# Mutations at the interface of a nanobody with TonB

An arginine set between prolines in a target loop was the most distinctive residue of the site, meeting both framework and CDR3 side chains of the starting nanobody (VHH). The target was protein TonB from Chromatiaceae, possibly a single domain of it. No experimental measurements were used, and all structures and binding effects were computational predictions.

Target sequence: MHAGTTPSKRTESRTEQTGVDRPARPIAGNPPPRYPRRARRQGVEGRVLIRVVVGADGRVGATTLIESSGHRLLDDAALRAVARWRFAPAWQAGRAVAAQLTVPVIFRLESG

Starting nanobody sequence: EVQLVESGGGLVQAGGSLRLSCAASGFTFSLANVYWYRQAPGKEREWVAAITVTGSTYYADSVKGRFTISRDNSKNTVYLQMNSLKPEDTAVYYCNVLVVRPSRPAKDYWGQGTQVTVSS

Folding the sequences together gives this model.
């Protein structure tokens, strides 16, 4: 019943991952995006998805907005923050390699 | 508060299967990339699998073809289906997310772990 009946073929995942064995991952402690003052005042929320090319050294290369929040202020804040981030790099065959990762950035107005 | 709770561990004979679950509360995990790690006695914690917000999946070489990670956003739960289990898979399994929010440093959250024991 709860069979994880994902096709047993690993090829799809490896092809989509461009052959990496371990994905890149942002480090803890990266400086966060700032909630833009006007967006916060207007109650604007959303999710931004950014495709990030992470170098073998963990540095950010290209960034691409792949899903807009619908609000330019949130999108811009997310892109500016992610551009300065550091990552644990992806790994392939025991070596750090450049790879892409989709990074979600969430703007929610929370109590506190 | 963000909490992650793993379940589904247990004792199983080699060649058997287990399905681990990681349930999240205090945030919606559809908003984060989710990772599974494991730690065997006397060893360092090692990465096992990951699933991204877009559904892309990644596996450590040692588990490829045997483990499948999946996500059910309606239940706020991530699963790790483990087939063809081997004694070397014996470990405490942890799920993990890195949560990024405005005006706060990115923070790792870990569950308490679930024990998997594979007997030969």
């Amino acid at each position: 019943m709860h069979a994880g009946t994902t096709p047993s073929k690993r090829t799809e995942s490896r092809t989509e991952q461009t052959g990496v064995d371990r994905p890149a991952r942002p480090i803890a402690g990266n400086p966060p995006p700032r909630y833009p003052r006007r967006a916060r005042r207007q109650g604007v929320e959303g999710r931004v998805l950014i495709r990030v090319v992470v170098g073998a050294d963990g540095r950010v290369g290209a960034t691409t907005l792949i899903e807009s929040s619908g609000h330019r202020l949130l999108d811009d804040a997310a892109l500016r923050a992610v551009a300065r981030w550091r990552f644990a790099p992806a790994w392939q065959a025991g070596r750090a390699v450049a790879a892409q990762l989709t990074v979600p950035v969430i703007f929610r107005l929370e109590s506190g | 508060e963000v909490q992650l709770v793993e379940s589904g561990g247990g004792l199983v004979q080699a060649g058997g299967s287990l399905r681990l679950s990681c349930a999240a509360s205090g945030f919606t995990f559809s908003l984060a990339n989710v990772y599974w790690y494991r730690q065997a006695p006397g060893k360092e914690r090692e990465w096992v699998a990951a699933i991204t917000v877009t559904g892309s999946t990644y596996y450590a070489d040692s588990v490829k073809g045997r483990f499948t990670i999946s996500r059910d956003n309606s239940k706020n739960t991530v699963y790790l289906q483990m087939n063809s289990l081997k004694p070397e898979d014996t470990a405490v399994y942890y799920c993990n997310v890195l949560v990024v929010r405005p005006s706060r440093p990115a923070k790792d959250y870990w569950g308490q772990g679930t024990q998997v024991t594979v007997s030969s």

Residues were numbered sequentially along each chain, without an antibody numbering scheme. The arginine was target Arg25, in a site formed by loops and strands. Each variant was made from, and compared with, the parent sequence, meaning the best design up to that point.

## The Arg25 loop and CDR3 contacts

Binder Asp108, which formed a salt bridge with target Arg25, was mutated to Phe. This made for a worse predicted binder. The ring lay against target Arg25, Ile27 and Ala28, which apparently did not repay the lost charge pairing in this background.

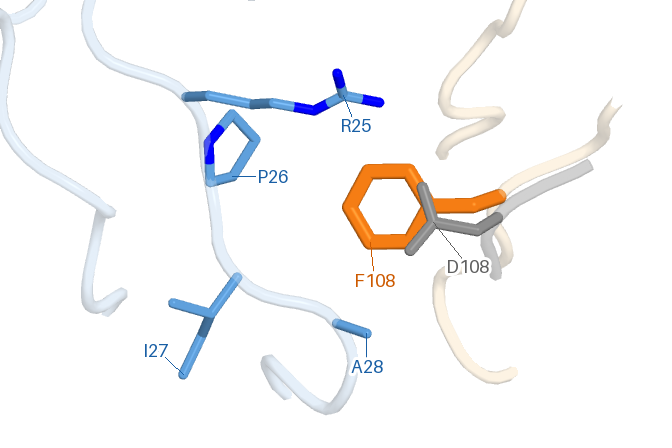
Asp108 to Phe near target Arg25, Pro26, Ile27 and Ala28, with the old side chain gray, the new one orange and target residues blue. Here and below, any dashes link polar atoms that lie close in one sampled model; the text follows the consensus of the predictions, so the two can differ.

The next variant combined Thr54 to Gln with Ser103 to Tyr. In CDR2, Thr54 had grazed target Leu49 and Thr102, while Ser103 shared a backbone hydrogen bond with target Pro33. The variant was predicted to perform worse than the parent. Gln54 hydrogen-bonded to target Thr102, and Tyr103 rested on target Tyr35 and bonded to Arg40. Loss of the backbone bond to Pro33 may have outweighed these gains, although neither mutation was isolated.

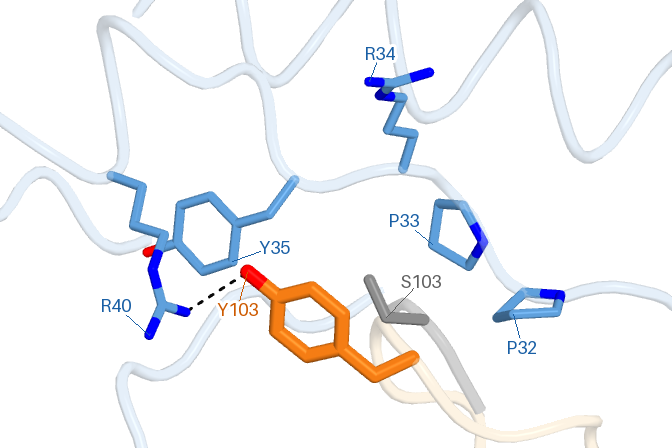
Ser103 to Tyr near target Pro33, Tyr35 and Arg40.

Binder Tyr35 to Phe, in CDR1, was paired with Arg101 to Thr. The tyrosine had lain against target Arg25, and Arg101 had only brushed target Pro32, Pro33 and Ile106. Predicted affinity turned out far lower. The complex could not be modelled reliably, leaving open whether the missing hydroxyl, the missing arginine or both were responsible.

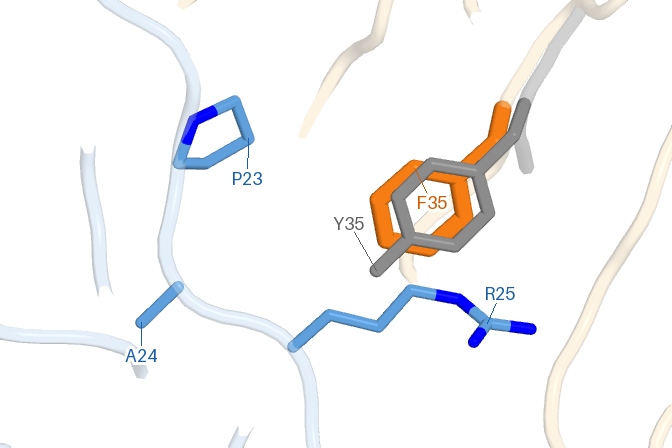
Binder Tyr35 to Phe near target Pro23, Ala24 and Arg25.

Binder Ala106, whose backbone hydrogen-bonded to target Gly29, was mutated to Pro. Introducing proline increased the predicted affinity. Its ring settled against target Asn30 and Trp85, while binder Val100 gained contact with target Val105 and a backbone bond to Ile106. Proline suits aromatic surfaces and restricts the backbone, so it may have both covered the tryptophan and steadied CDR3. Pro106 was carried forward.

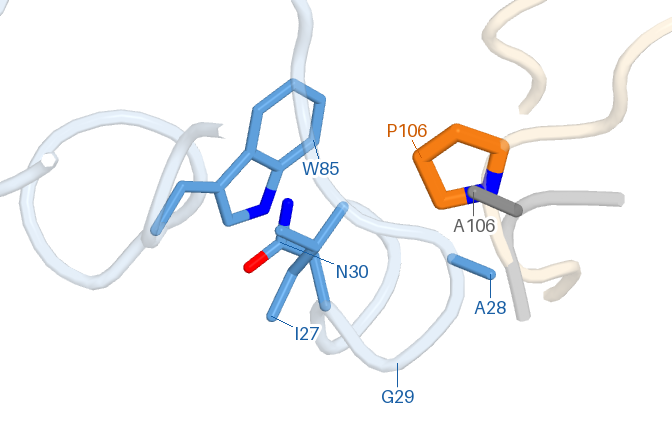
Ala106 to Pro near target Gly29, Asn30 and Trp85.

Ser103 to Asn was then combined with Asp108 to Phe, at the positions bonded to the target Pro33 backbone and to Arg25, respectively. The pair made for a better predicted binder, and both were retained. Asn103 kept the Pro33 bond and added one to the backbone of target Tyr35. Phe108 lay against Arg25, and binder Val100 lost its bond to target Ile106. Since Phe108 had been unfavorable alone, the gain may have come from Asn103 or from the phenylalanine fitting better alongside Pro106.

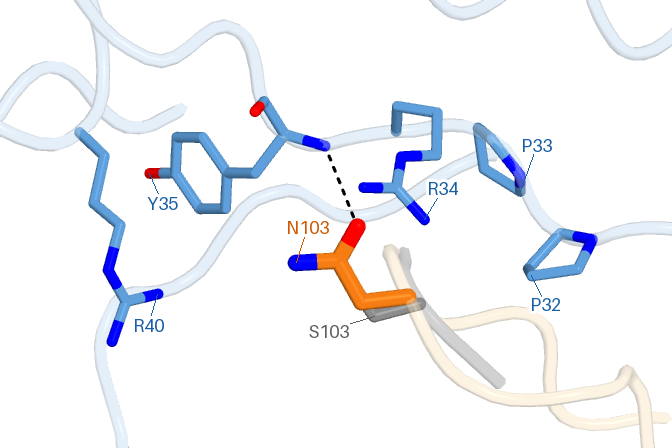
Ser103 to Asn near target Pro33, Arg34 and Tyr35.

## The CDR3 tip and the target strands

Binder Arg101, in marginal contact with target Pro32, Pro33 and Ile106, was mutated to Phe. The variant performed worse than the parent in the prediction. Phe101 leaned on target Ile106, and binder Val100 regained its backbone bond there, so the contacts did not explain the decline.

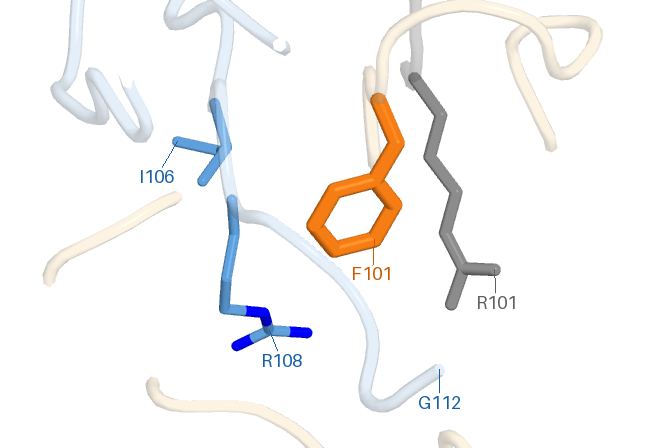
Arg101 to Phe near target Ile106, Arg108 and Gly112.

Binder Val100 to Tyr was tested with Phe108 to Trp. The valine had sat against target Pro33 and Trp85, and the phenylalanine against Arg25. Computed affinity turned out far lower, and no dependable binding arrangement emerged. Tyrosine may have been too large for the space the valine filled, though both side chains grew at once.

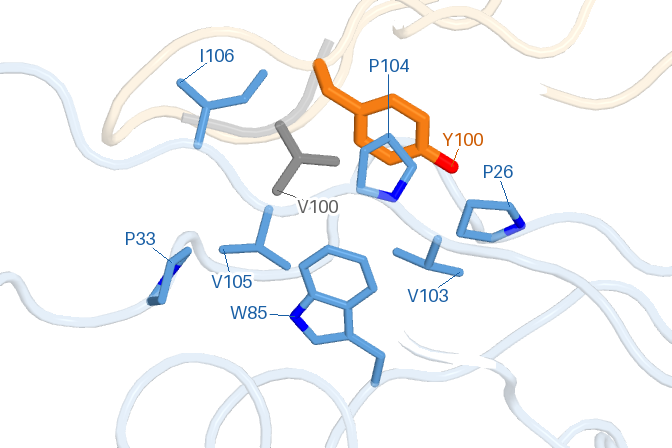
Val100 to Tyr near target Pro33, Trp85 and Val105.

Binder Pro102, which nestled against target Tyr35 and Phe107, was mutated to Arg. Introducing arginine greatly decreased the predicted affinity, and the binder's placement became uncertain. A compact, rigid ring probably suited this aromatic patch better than a long, charged chain, and may also have shaped the loop's turn.

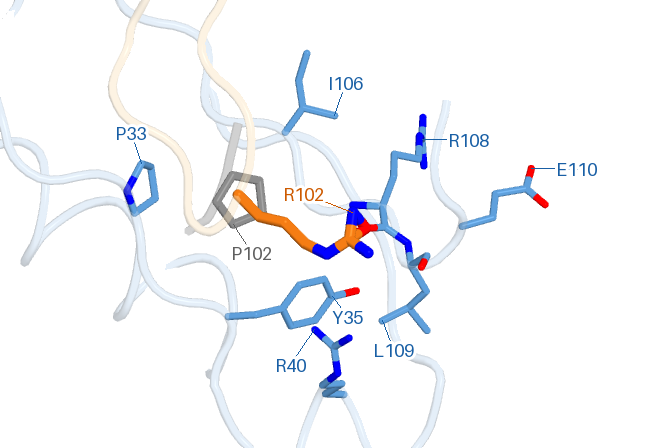
Pro102 to Arg near target Pro33, Tyr35, Arg40 and Ile106.

Binder Val100 to Thr and Phe108 to Ile again altered the residues facing target Pro33 and Trp85, and Arg25, respectively. They made for a far worse predicted binder, with no trustworthy model of the complex. Threonine resembles valine in size but brings a hydroxyl to a nonpolar patch, while isoleucine lacks a flat face for arginine. Either could have contributed.

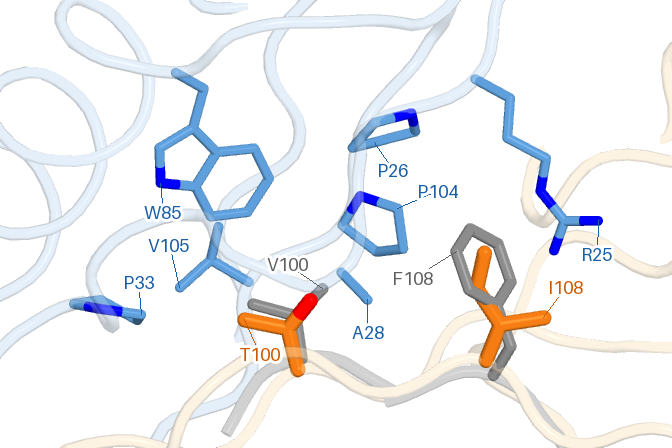
Val100 to Thr and Phe108 to Ile near target Arg25, Pro33 and Trp85.

Binder Arg101 to Val was combined with Arg104 to Ser. In this parent, both arginines skimmed target Pro32, and Arg101 also skimmed Pro33 and Ile106. The variant was predicted to perform far worse than the parent. The replacements kept the same faint contacts, and binder Leu31 gained one with target Arg47. These contacts did not account for the loss, which might have reflected altered loop shape or charge.

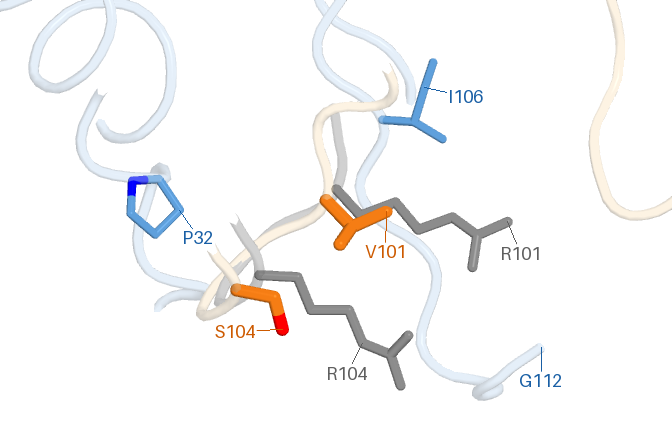
Arg101 to Val and Arg104 to Ser near target Pro32, Ile106 and Gly112.

## CDR1 and the strand surface

Binder Phe29, which had no persistent target contact, was mutated to Leu. Predicted affinity turned out higher, and Leu29 entered the parent sequence. The leucine made no lasting contact either, so any benefit was presumably indirect, perhaps through the seating of CDR1.

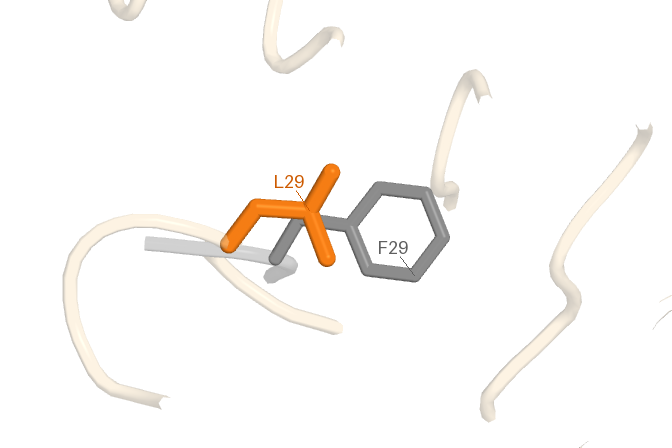
Phe29 to Leu, with no target residue near enough to be drawn.

Binder Leu31 to Ile was paired with Arg104 to Ser. Leu31 had rested on target Ile106, and in this parent Arg104 formed a salt bridge with target Glu110. Introducing the pair decreased the predicted affinity. Ile31 touched target Arg47 as well as Ile106, whereas Ser104 only grazed Pro32. The missing salt bridge was a plausible cause, though it was not tested separately.

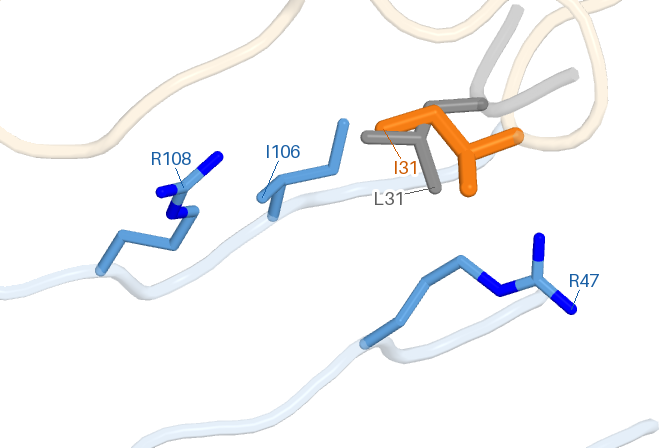
Leu31 to Ile near target Arg47, Ile106 and Arg108.

Binder Asn33, which hydrogen-bonded to the backbone of target Thr102, was mutated to Asp. This made for a far worse predicted binder. Asp33 kept that bond, added one to the threonine side chain and pressed against it. However, binder Leu31 moved from target Ile106 to Arg47, and binder Tyr35 and Tyr37 both lost hold of target Arg25. The local gain seemed to come at the expense of the wider interface.

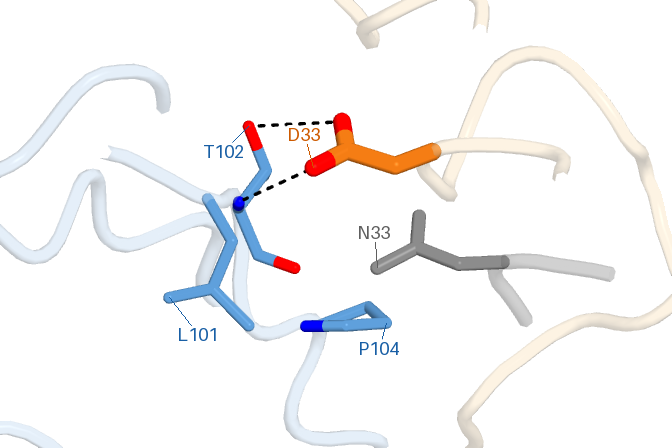
Asn33 to Asp near target Leu101, Thr102 and Pro104.

Leu31 to Ile and Asn33 to Asp were next made together, replacing the binder residues that met target Ile106 and the Thr102 backbone. The variant was predicted to perform better than the parent, and both mutations were kept. The binder shifted, placing Ile31 against target Arg47 and Leu49. Asp33 lay against target Leu101 and Thr102, bonding to the threonine's backbone and side chain. Binder Val53 moved from target Leu49 and Pro104 to Thr102. Binder Tyr35 again left target Arg25, but Tyr37 kept its bond. Because Asp33 alone had been strongly unfavorable in the same parent, the branched isoleucine probably allowed a position that accommodated the aspartate.

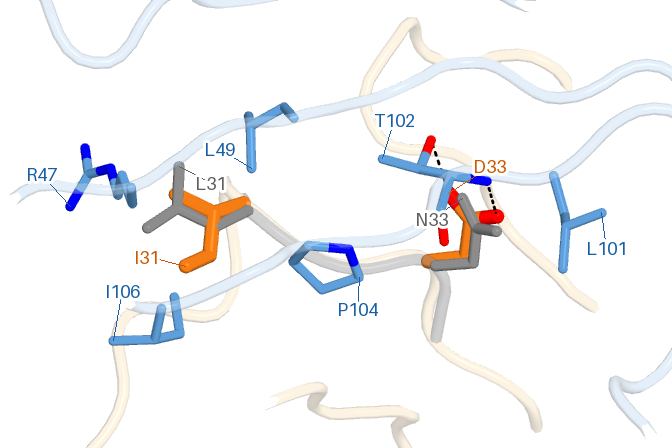
Leu31 to Ile and Asn33 to Asp near target Arg47, Leu49, Leu101 and Thr102, with the old binder superimposed on the new pose.

Binder Ile31, now against target Arg47 and Leu49, was mutated to Asn. Predicted affinity turned out far lower. Asn31 hydrogen-bonded to target Arg47 and touched Ile106, but the binder shifted and Asp33 lost its hold on target Thr102. This supported the inference that Asp33 depended on the nonpolar fit of Ile31.

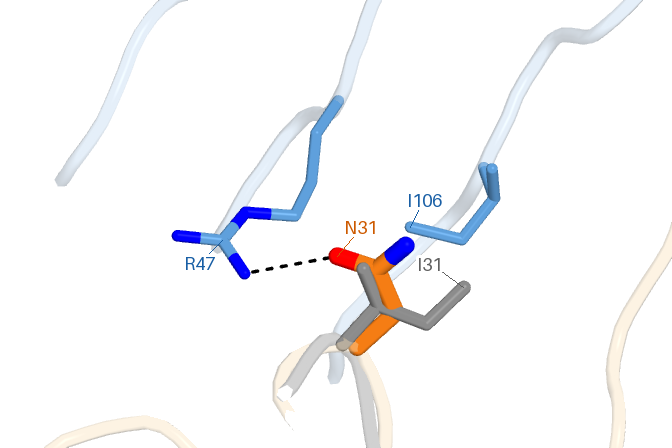
Ile31 to Asn near target Arg47 and Ile106, with the old binder superimposed on the new pose.

## The CDR3 flanks and the Thr102 contact

Binder Asn103 to Met was combined with Phe108 to Trp. Asn103 had bonded to the backbones of target Pro33 and Tyr35, and Phe108 had covered Arg25 and Pro26. Introducing both left the predicted affinity essentially unchanged. Met103 kept the Pro33 bond and traded the Tyr35 bond for contact with target Arg34, while Trp108 covered the same residues as before. Both positions appeared to allow some variation, although opposing effects could have cancelled. The parent was kept.

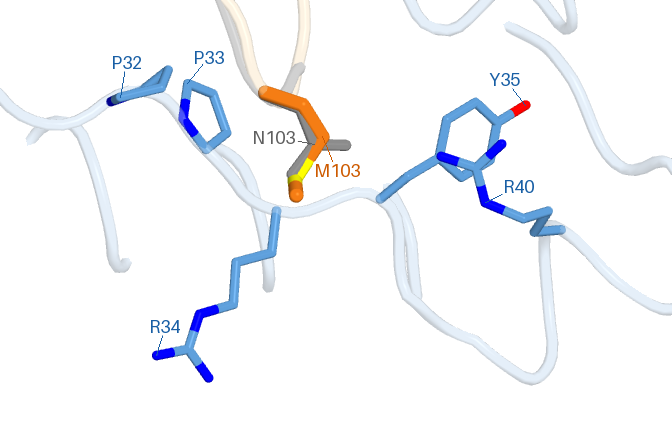
Asn103 to Met near target Pro33, Arg34 and Tyr35.

Binder Phe108, lying over target Arg25 and Pro26, was mutated to Tyr alone. This made for a binder predicted to be about as good as the parent, which was retained. Tyr108 touched the same residues, suggesting that the ring supplied the contact and the hydroxyl added little.

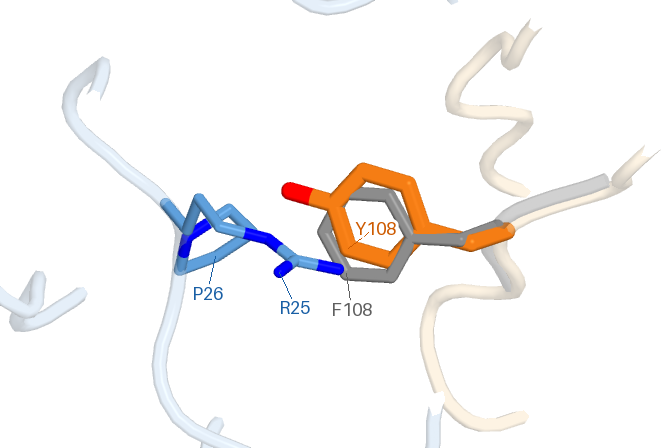
Phe108 to Tyr near target Arg25 and Pro26.

Binder Asp33 to Asn was paired with Phe108 to Glu. Asp33 had engaged target Leu101 and Thr102, and Phe108 had covered Arg25 and Pro26. The variant was predicted to perform far worse than the parent. Glu108 formed a salt bridge with target Arg25, but Asn33 kept only the Thr102 backbone bond, and the binder shifted, taking Ile31 off target Leu49. Disruption of the Ile31 and Asp33 pairing was a plausible cause, though loss of the ring could also have mattered.

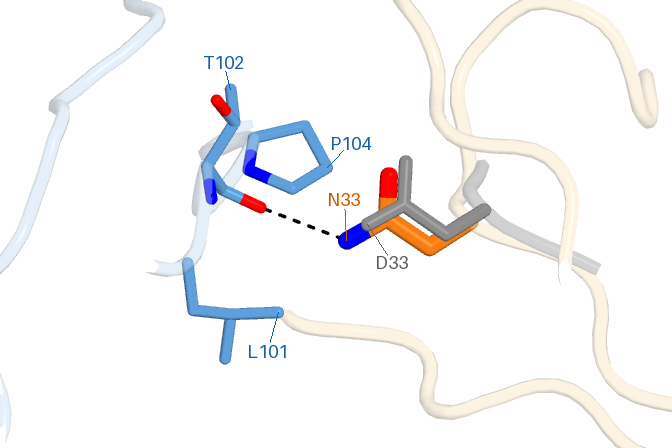
Asp33 to Asn near target Leu101, Thr102 and Pro104, with the old binder superimposed on the new pose.

## The complete interface

The best design carried Phe29 to Leu, Leu31 to Ile, Asn33 to Asp, Ser103 to Asn, Ala106 to Pro and Asp108 to Phe. It was predicted to bind far better than the starting nanobody, and its interface was modelled with confidence.

Final nanobody sequence: EVQLVESGGGLVQAGGSLRLSCAASGFTLSIADVYWYRQAPGKEREWVAAITVTGSTYYADSVKGRFTISRDNSKNTVYLQMNSLKPEDTAVYYCNVLVVRPNRPPKFYWGQGTQVTVSS

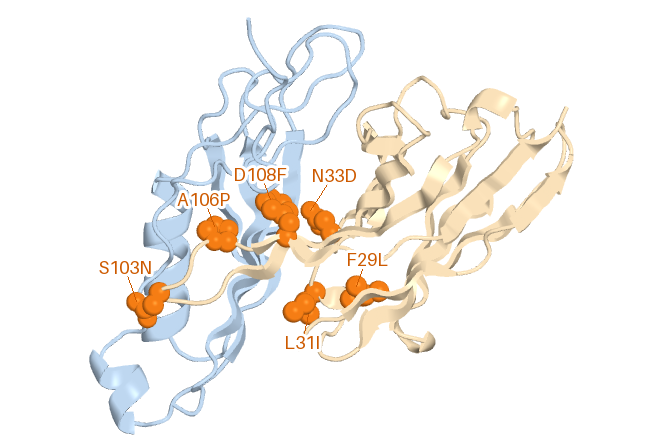
The final complex, with the target pale blue, the binder pale orange and side chains that differ from the start shown as orange spheres.

The predictions favored compact, nonpolar CDR3 side chains against the target's prolines and aromatics: binder Val100 against Pro33, Trp85 and the neighboring strand, Pro102 against Tyr35 and Phe107, and Pro106 against Trp85. At binder position 103, they favored Asn or Met, which preserved the backbone bond to target Pro33.

Target Arg25 was held by hydrogen bonds from binder Tyr37 and Asn96 and by an aromatic ring at position 108, where Phe, Tyr and Trp appeared comparable in the final background. Framework Trp47 covered target Asp21 to Pro23 but was never varied. On the strands, the predictions favored binder Ile31 against target Arg47 and Leu49 together with Asp33 bonded to Thr102, with Leu29 away from the contact surface.

They disfavored Asp33 without Ile31, Asn at binder position 31 and Arg at 102. Every variant replacing binder Tyr35, Val100, Arg101 or Arg104 also fared worse, although most carried a second mutation. Added contacts were often not enough, and the favored designs were those in which CDR1, CDR3 and the framework appeared able to engage the target together.